# Working through a minibinder against Cys-tRNA(Pro)/Cys-tRNA(Cys) deacylase

Target deacylase: MARDKVPATPAIRLLKQHKVKFIPHFYKYEDKGGTRASARELKVDEHLVIKTLVMEDDQQRPFIVLMHGNCEVSLKHLARQLKVKRVTPCTADRADSLTGYQTGGISPFGTRQTLPVFMEETIGNLEKIIINGGRRGLLVELSPKNLIDILSPTSVSVAI

Starting 64-residue binder: MYSNDELIEIAANSDDIAEVAQIVTRQEREYAAKGNKDKALKKAIKKLKKILDAKSKEYMKWVN

In silico complex, binder last:
Amino acid sequence: MARDKVPATPAIRLLKQHKVKFIPHFYKYEDKGGTRASARELKVDEHLVIKTLVMEDDQQRPFIVLMHGNCEVSLKHLARQLKVKRVTPCTADRADSLTGYQTGGISPFGTRQTLPVFMEETIGNLEKIIINGGRRGLLVELSPKNLIDILSPTSVSVAI
Amino acid sequence: MYSNDELIEIAANSDDIAEVAQIVTRQEREYAAKGNKDKALKKAIKKLKKILDAKSKEYMKWVN
Repeated sequence: MARDKVPATPAIRLLKQHKVKFIPHFYKYEDKGGTRASARELKVDEHLVIKTLVMEDDQQRPFIVLMHGNCEVSLKHLARQLKVKRVTPCTADRADSLTGYQTGGISPFGTRQTLPVFMEETIGNLEKIIINGGRRGLLVELSPKNLIDILSPTSVSVAI
Repeated sequence: MYSNDELIEIAANSDDIAEVAQIVTRQEREYAAKGNKDKALKKAIKKLKKILDAKSKEYMKWVN
């Protein structure tokens, strides 16, 4: 009867091309709501909702960090594990330009520019994750195995 | 050219994390060029890094 139309974002197209089984989730996007707002609306554990952080090092080399929604990234530990002097988040404009997405809707899948991906190691232990589908108000539920297979992320341990 | 205290004030009032990061980088290069011996500059860099860290953490609280 009712069938939700899934927007054809670059992330959704990439997941379909890899024949990934995913479940789309829609929620009302809140400016500055973060993963807490989406987890509350979807009634899921925020630990399963994965933030996509676009970051750069002290030489302005960009990269992505994937982190549990209810955890913070230790910038000090991340810089040490990446063997760089310092890491900071990219500005919203730079993140949008690098990824081809809009901040608040940034997915690690199908970015305009290929970026190294670092993933908090405990994400791989989950049975499922919920991560941005490339549009504000769109998340996708999938196995972390699919994320690992597609993105070949480097594991880090930087959650606090 | 700005003094250590002026740079700290600029960093604290900046809404541009990239600007603050560049200030830290430039002051670190200056410290190295002086042989890692300028204690006042070292203390200023430590303050600048704390400012940068605080602004970065605040920004990341709201990312989806």

The site centres on target residues K85 to T91. The binder's second helix meets target K85, R86 and T88, its third helix covers target L53, L75 and P89, and its tail reaches target G34 and G104.

Nothing here is measured: all structures and effects on binding are computed predictions. Each trial alters the template, meaning the best design so far. Residues belong to the binder unless marked as the target's.

## 1. D16N

If built, would D16N be expected to bind better than the starting design?

Result: Most likely, yes, and it becomes the template. Both side chains only graze target T91 from a loop, so the contacts do not explain why removing the charge helps.

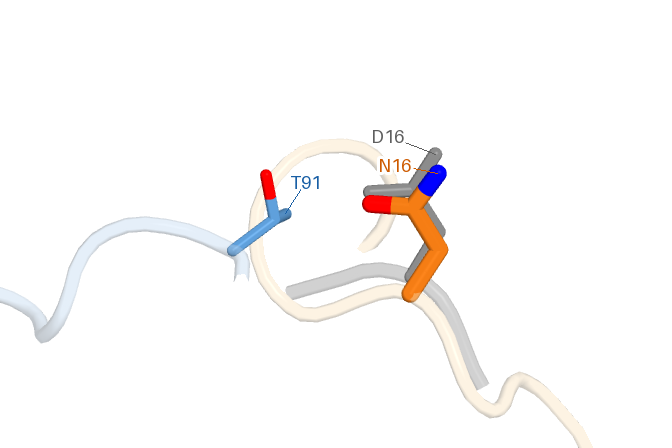
D16N near target T91, with the old side chain gray, the new one orange and the target blue. Here and below, any dashes link polar atoms that lie close in one sampled model; the text follows the consensus of the predictions, so the two can differ.

## 2. V63F

Does V63F gain or lose affinity relative to the template?

Result: Neither, as modelled, so V63 stays. This tail valine rests against target L53. Phenylalanine keeps that contact and reaches target T103, suggesting room for a ring but little reward.

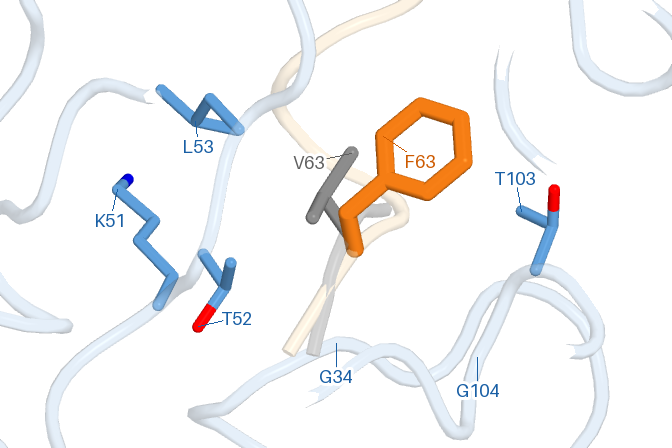
V63F with target L53, T103 and their neighbours.

## 3. V24D

With V24D as the only difference, would binding remain the same?

Result: No, it is predicted to decrease. Aspartate turns a glancing contact with target R86 into a salt bridge, but E28 loses its own. The two helix 2 acids may compete for one arginine.

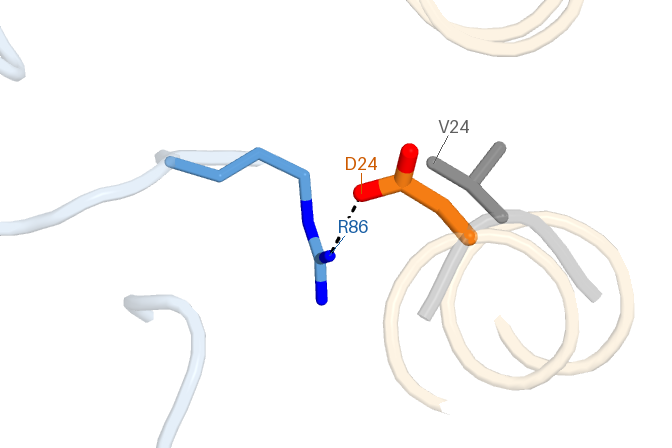
V24D beside target R86.

## 4. S56R

Would an S56R variant beat the template at binding?

Result: Probably not; it is predicted to fall far short. Serine in helix 3 sits against target P89, whereas the arginine variant cannot be placed reliably. A long, charged side chain may not fit here.

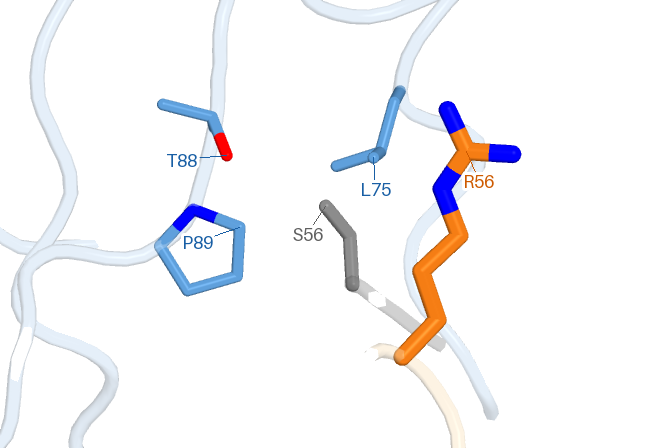
S56R with target L75, T88 and P89.

## 5. K49E

Is affinity lost or gained with K49E?

Result: A gain is predicted, and E49 joins the template. Neither residue contacts the target consistently from helix 3. K49 lies near target R86 in the starting design, so reversing its charge may ease longer-range repulsion.

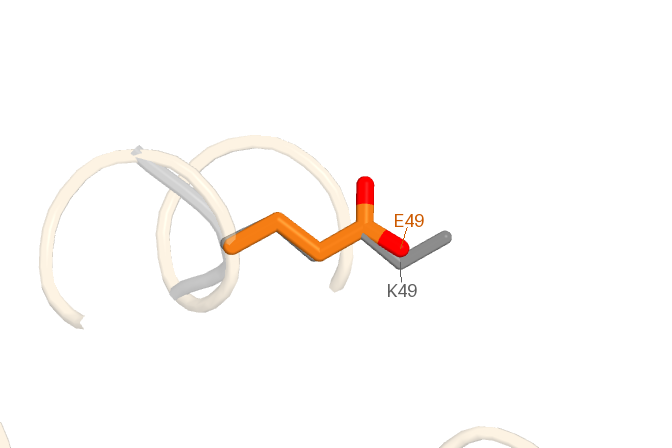
K49E, with no target residue close enough to draw.

## 6. A21W and E28G

If only A21W and E28G were introduced, would binding hold steady?

Result: No, it is expected to drop sharply. In the template, A21 brushes target R86 and E28 forms a salt bridge with it; the variant has no dependable placement. Crowding, lost charge pairing or a glycine-loosened helix could contribute, but the pair cannot separate them.

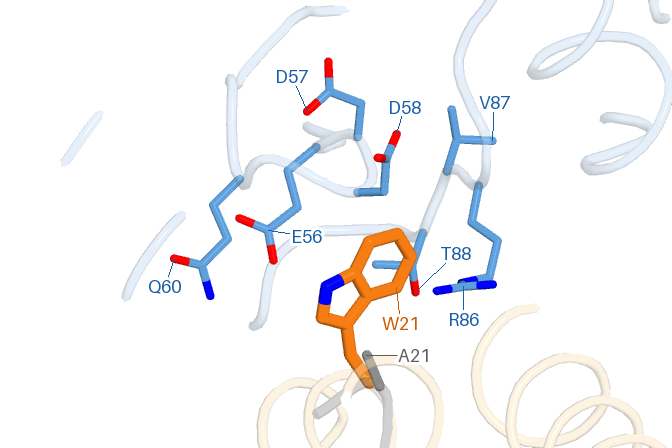
A21W with target D58, Q60, R86, T88 and their neighbours.

## 7. A21I

Assuming A21I were built, would it outperform the template?

Result: Probably not; predicted binding is far weaker. Position 21 trades its light touch on target R86 for packing against target T88, while V24 loses its packing on that arginine. The bulkier residue may displace helix 2.

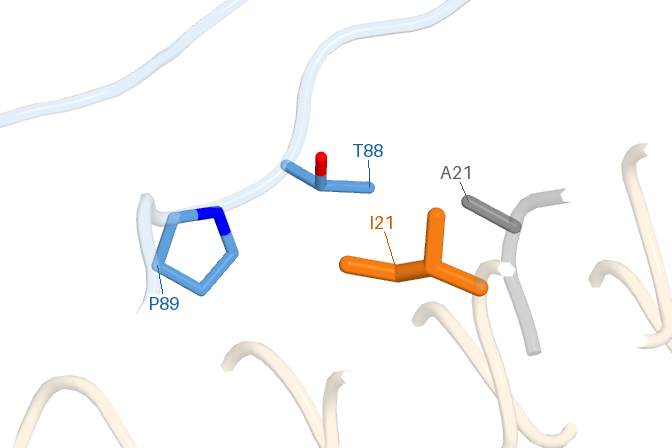
A21I with target T88 and P89.

## 8. E28W

Does E28W raise or lower affinity?

Result: It lowers computed affinity. The salt bridge to target R86 disappears, and tryptophan finds no lasting partner. A new hydrogen bond from the A21 backbone to that arginine apparently cannot replace the charge pair.

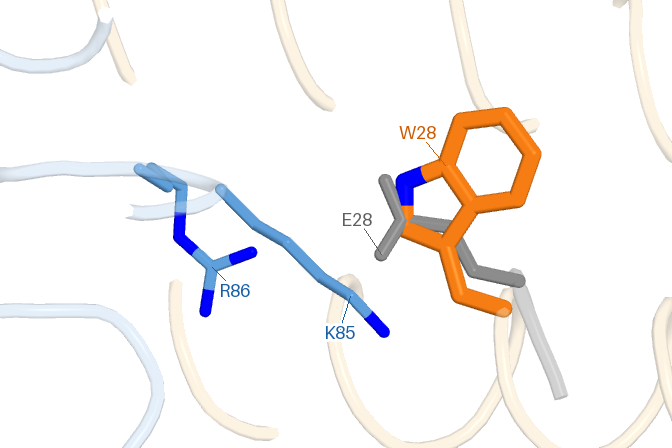
E28W with target K85 and R86.

## 9. S56T

Would S56T alone leave binding unchanged?

Result: No, a large decrease is predicted. Threonine still meets target P89, and Y59 gains a hydrogen bond to the target C90 backbone, but M60 loses target L75. Even one extra methyl group may unseat helix 3.

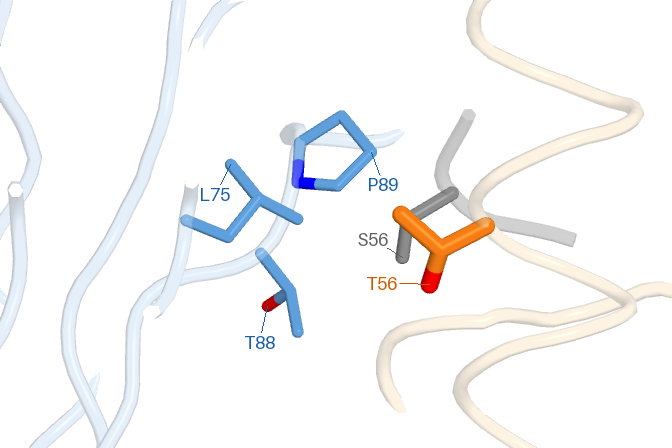
S56T with target L75, T88 and P89.

## 10. E28D

Is an E28D variant predicted to bind more tightly than the template?

Result: No, it is expected to fall short. Aspartate keeps the salt bridge to target R86 and adds one to target K85, so the contacts alone do not explain the loss. Its shorter reach may impose poorer geometry.

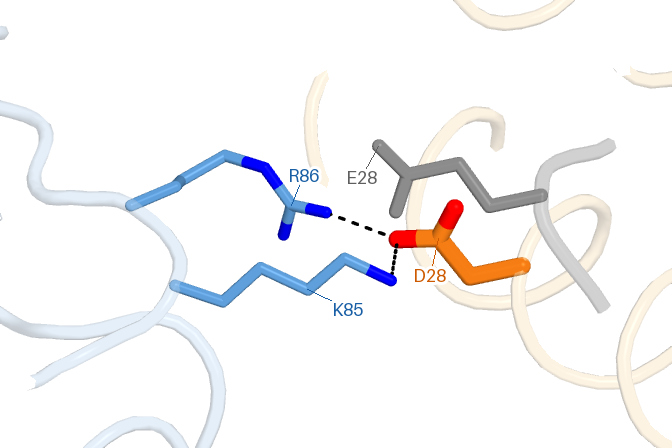
E28D with target K85 and R86.

## 11. M60W

Which way does affinity move with M60W?

Result: Steeply down, by prediction. Methionine nestles among target L53, L75 and P89, while the tryptophan variant's placement is uncertain. This hydrophobic patch seems to suit a flexible chain better than a broad, rigid ring.

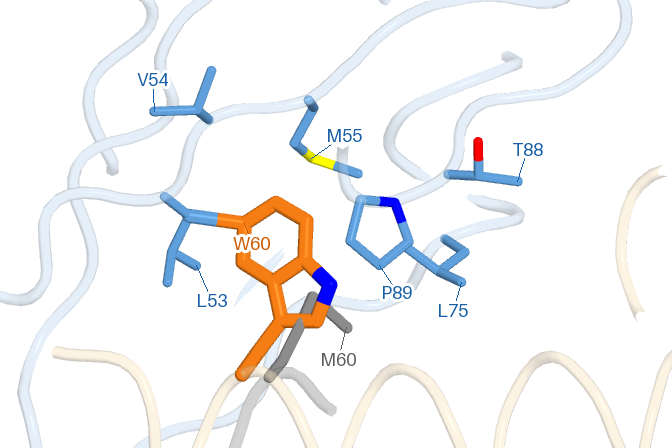
M60W with target L53, M55, L75, P89 and their neighbours.

## 12. A21E

If A21E were the sole change, would binding stay level?

Result: No, it is expected to weaken. Glutamate forms a salt bridge with target R86, which alanine only skims. Taken with the other changes here, this suggests that small size matters more than an added contact.

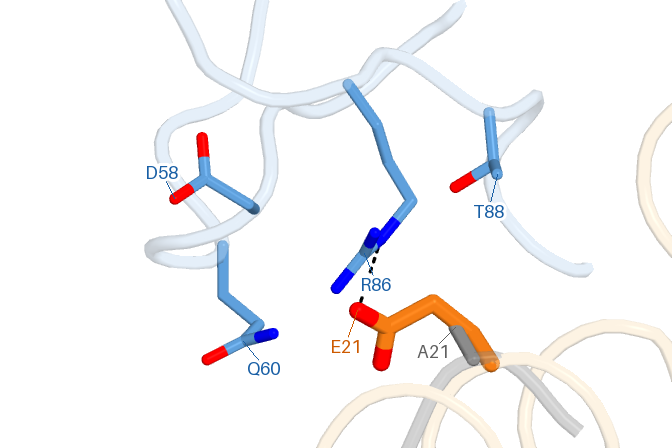
A21E with target D58, Q60, R86 and T88.

## 13. S56D

If made, would S56D surpass the template?

Result: Probably not; as modelled, it trails far behind. Serine's contact with target P89 gives way to an uncertain binding arrangement. Burying a charge may be costly, though added size is what arginine, threonine and aspartate share.

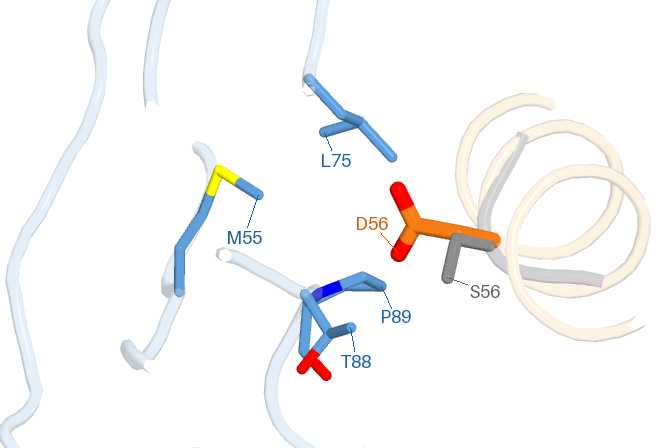
S56D laid onto the template's pose, with target M55, L75, T88 and P89.

## 14. T25S and Y59V

Do T25S and Y59V together gain or lose affinity?

Result: They gain predicted affinity, and both enter the template. Serine preserves the helix 2 hydrogen bond to target R86, valine preserves the helix 3 packing on target P89, and I17 now rests on target T91. Smaller side chains may let the helices settle better, but neither change can be credited alone.

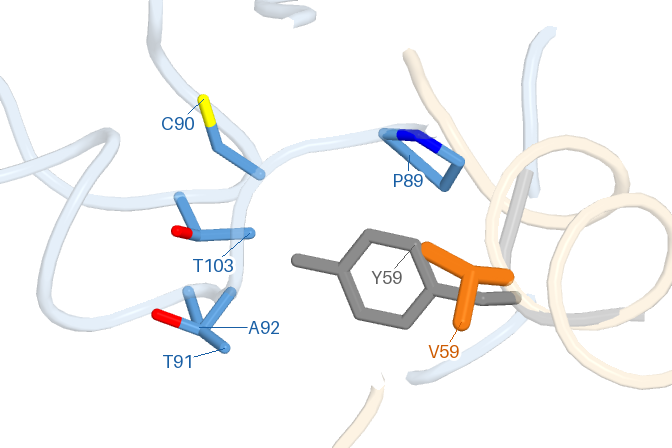
Y59V with target P89, C90, T91, A92 and T103.

## 15. I17L

Would binding be the same with only I17L changed?

Result: No, modelled binding declines. This helix 2 position switches from target T91 to target P89, while E28 gains a salt bridge with target K85. Isoleucine's branching may fit better against the threonine.

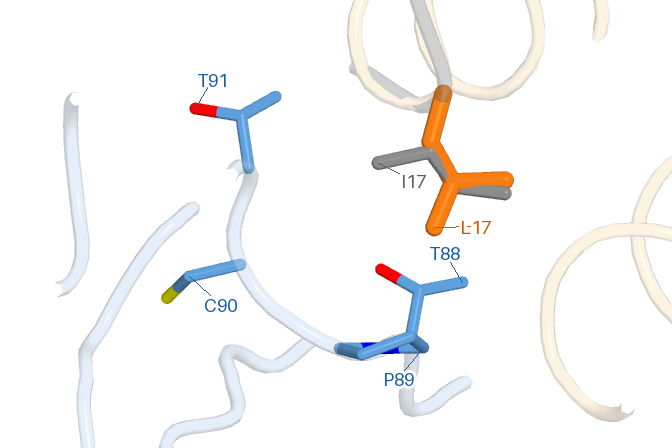
I17L with target T88, P89, C90 and T91.

## 16. N16A

Assuming N16A were made, would it beat the template?

Result: Probably not; much weaker binding is expected. The faint contact with target T91 vanishes, and I17 shifts from there to target T88. Asparagine may shape the loop that positions I17, without aspartate's charge.

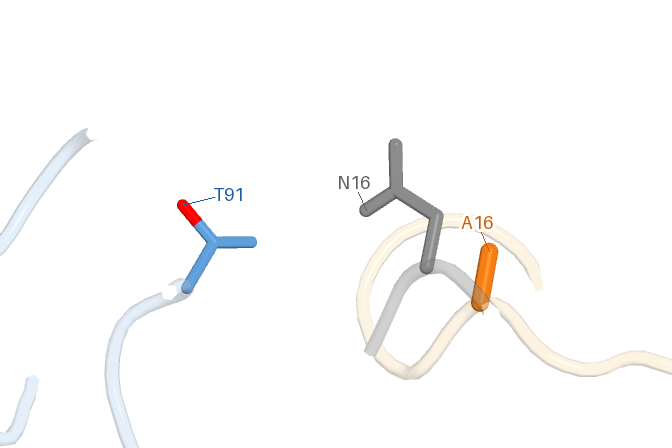
N16A near target T91.

## 17. A18R

Does A18R add affinity or cost it?

Result: Predicted affinity is about even, so A18 stays. Alanine in helix 2 scarcely reaches target T91. Arginine forms a salt bridge with target E56, hydrogen-bonds to target Q60, and lies against target Q60 and R94. Repulsion from the latter may cancel the benefit.

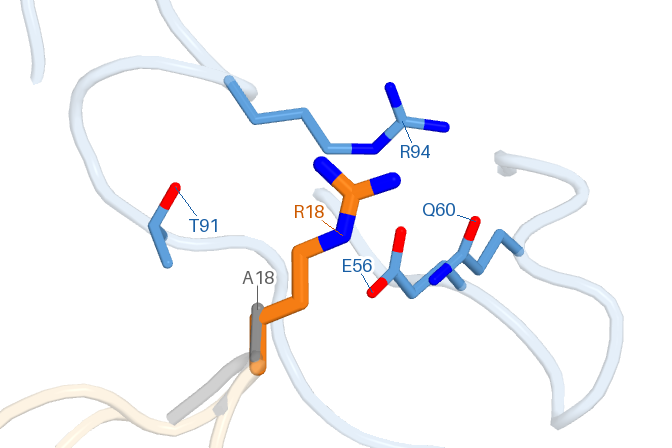
A18R with target E56, Q60, T91 and R94.

## What this target wants

The best design comes from trial 14. It carries D16N, T25S, K49E and Y59V, and is predicted to bind far better than the start, with a confidently modelled interface.

Final binder: MYSNDELIEIAANSDNIAEVAQIVSRQEREYAAKGNKDKALKKAIKKLEKILDAKSKEVMKWVN

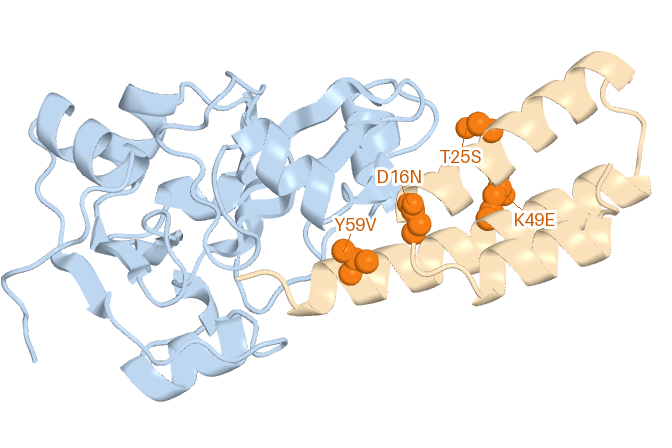
The final complex, target pale blue and binder pale orange, with side chains that differ from the start as orange spheres.

Around target R86, the predictions favor glutamate at 28 for the salt bridge, valine at 24 and a small alanine at 21, with S25 supplying a hydrogen bond. Near target T91, they favor a neutral, polar N16 and a branched I17. At 49, glutamate is preferred to lysine despite having no steady contact.

Around target P89, they favor a tiny S56 and a flexible, hydrophobic M60, which also covers target L53, M55 and L75. V59 is supported only together with S25. L52, W62, V63 and N64 complete the interface, though of these only 63 is varied.

The predictions argue against enlarging 21 or 56, putting tryptophan at 60, shortening or removing the acid at 28, and adding a rival acid at 24. Extra salt bridges bring no predicted gain in these trials, so preserving the fit of both helices appears to matter more.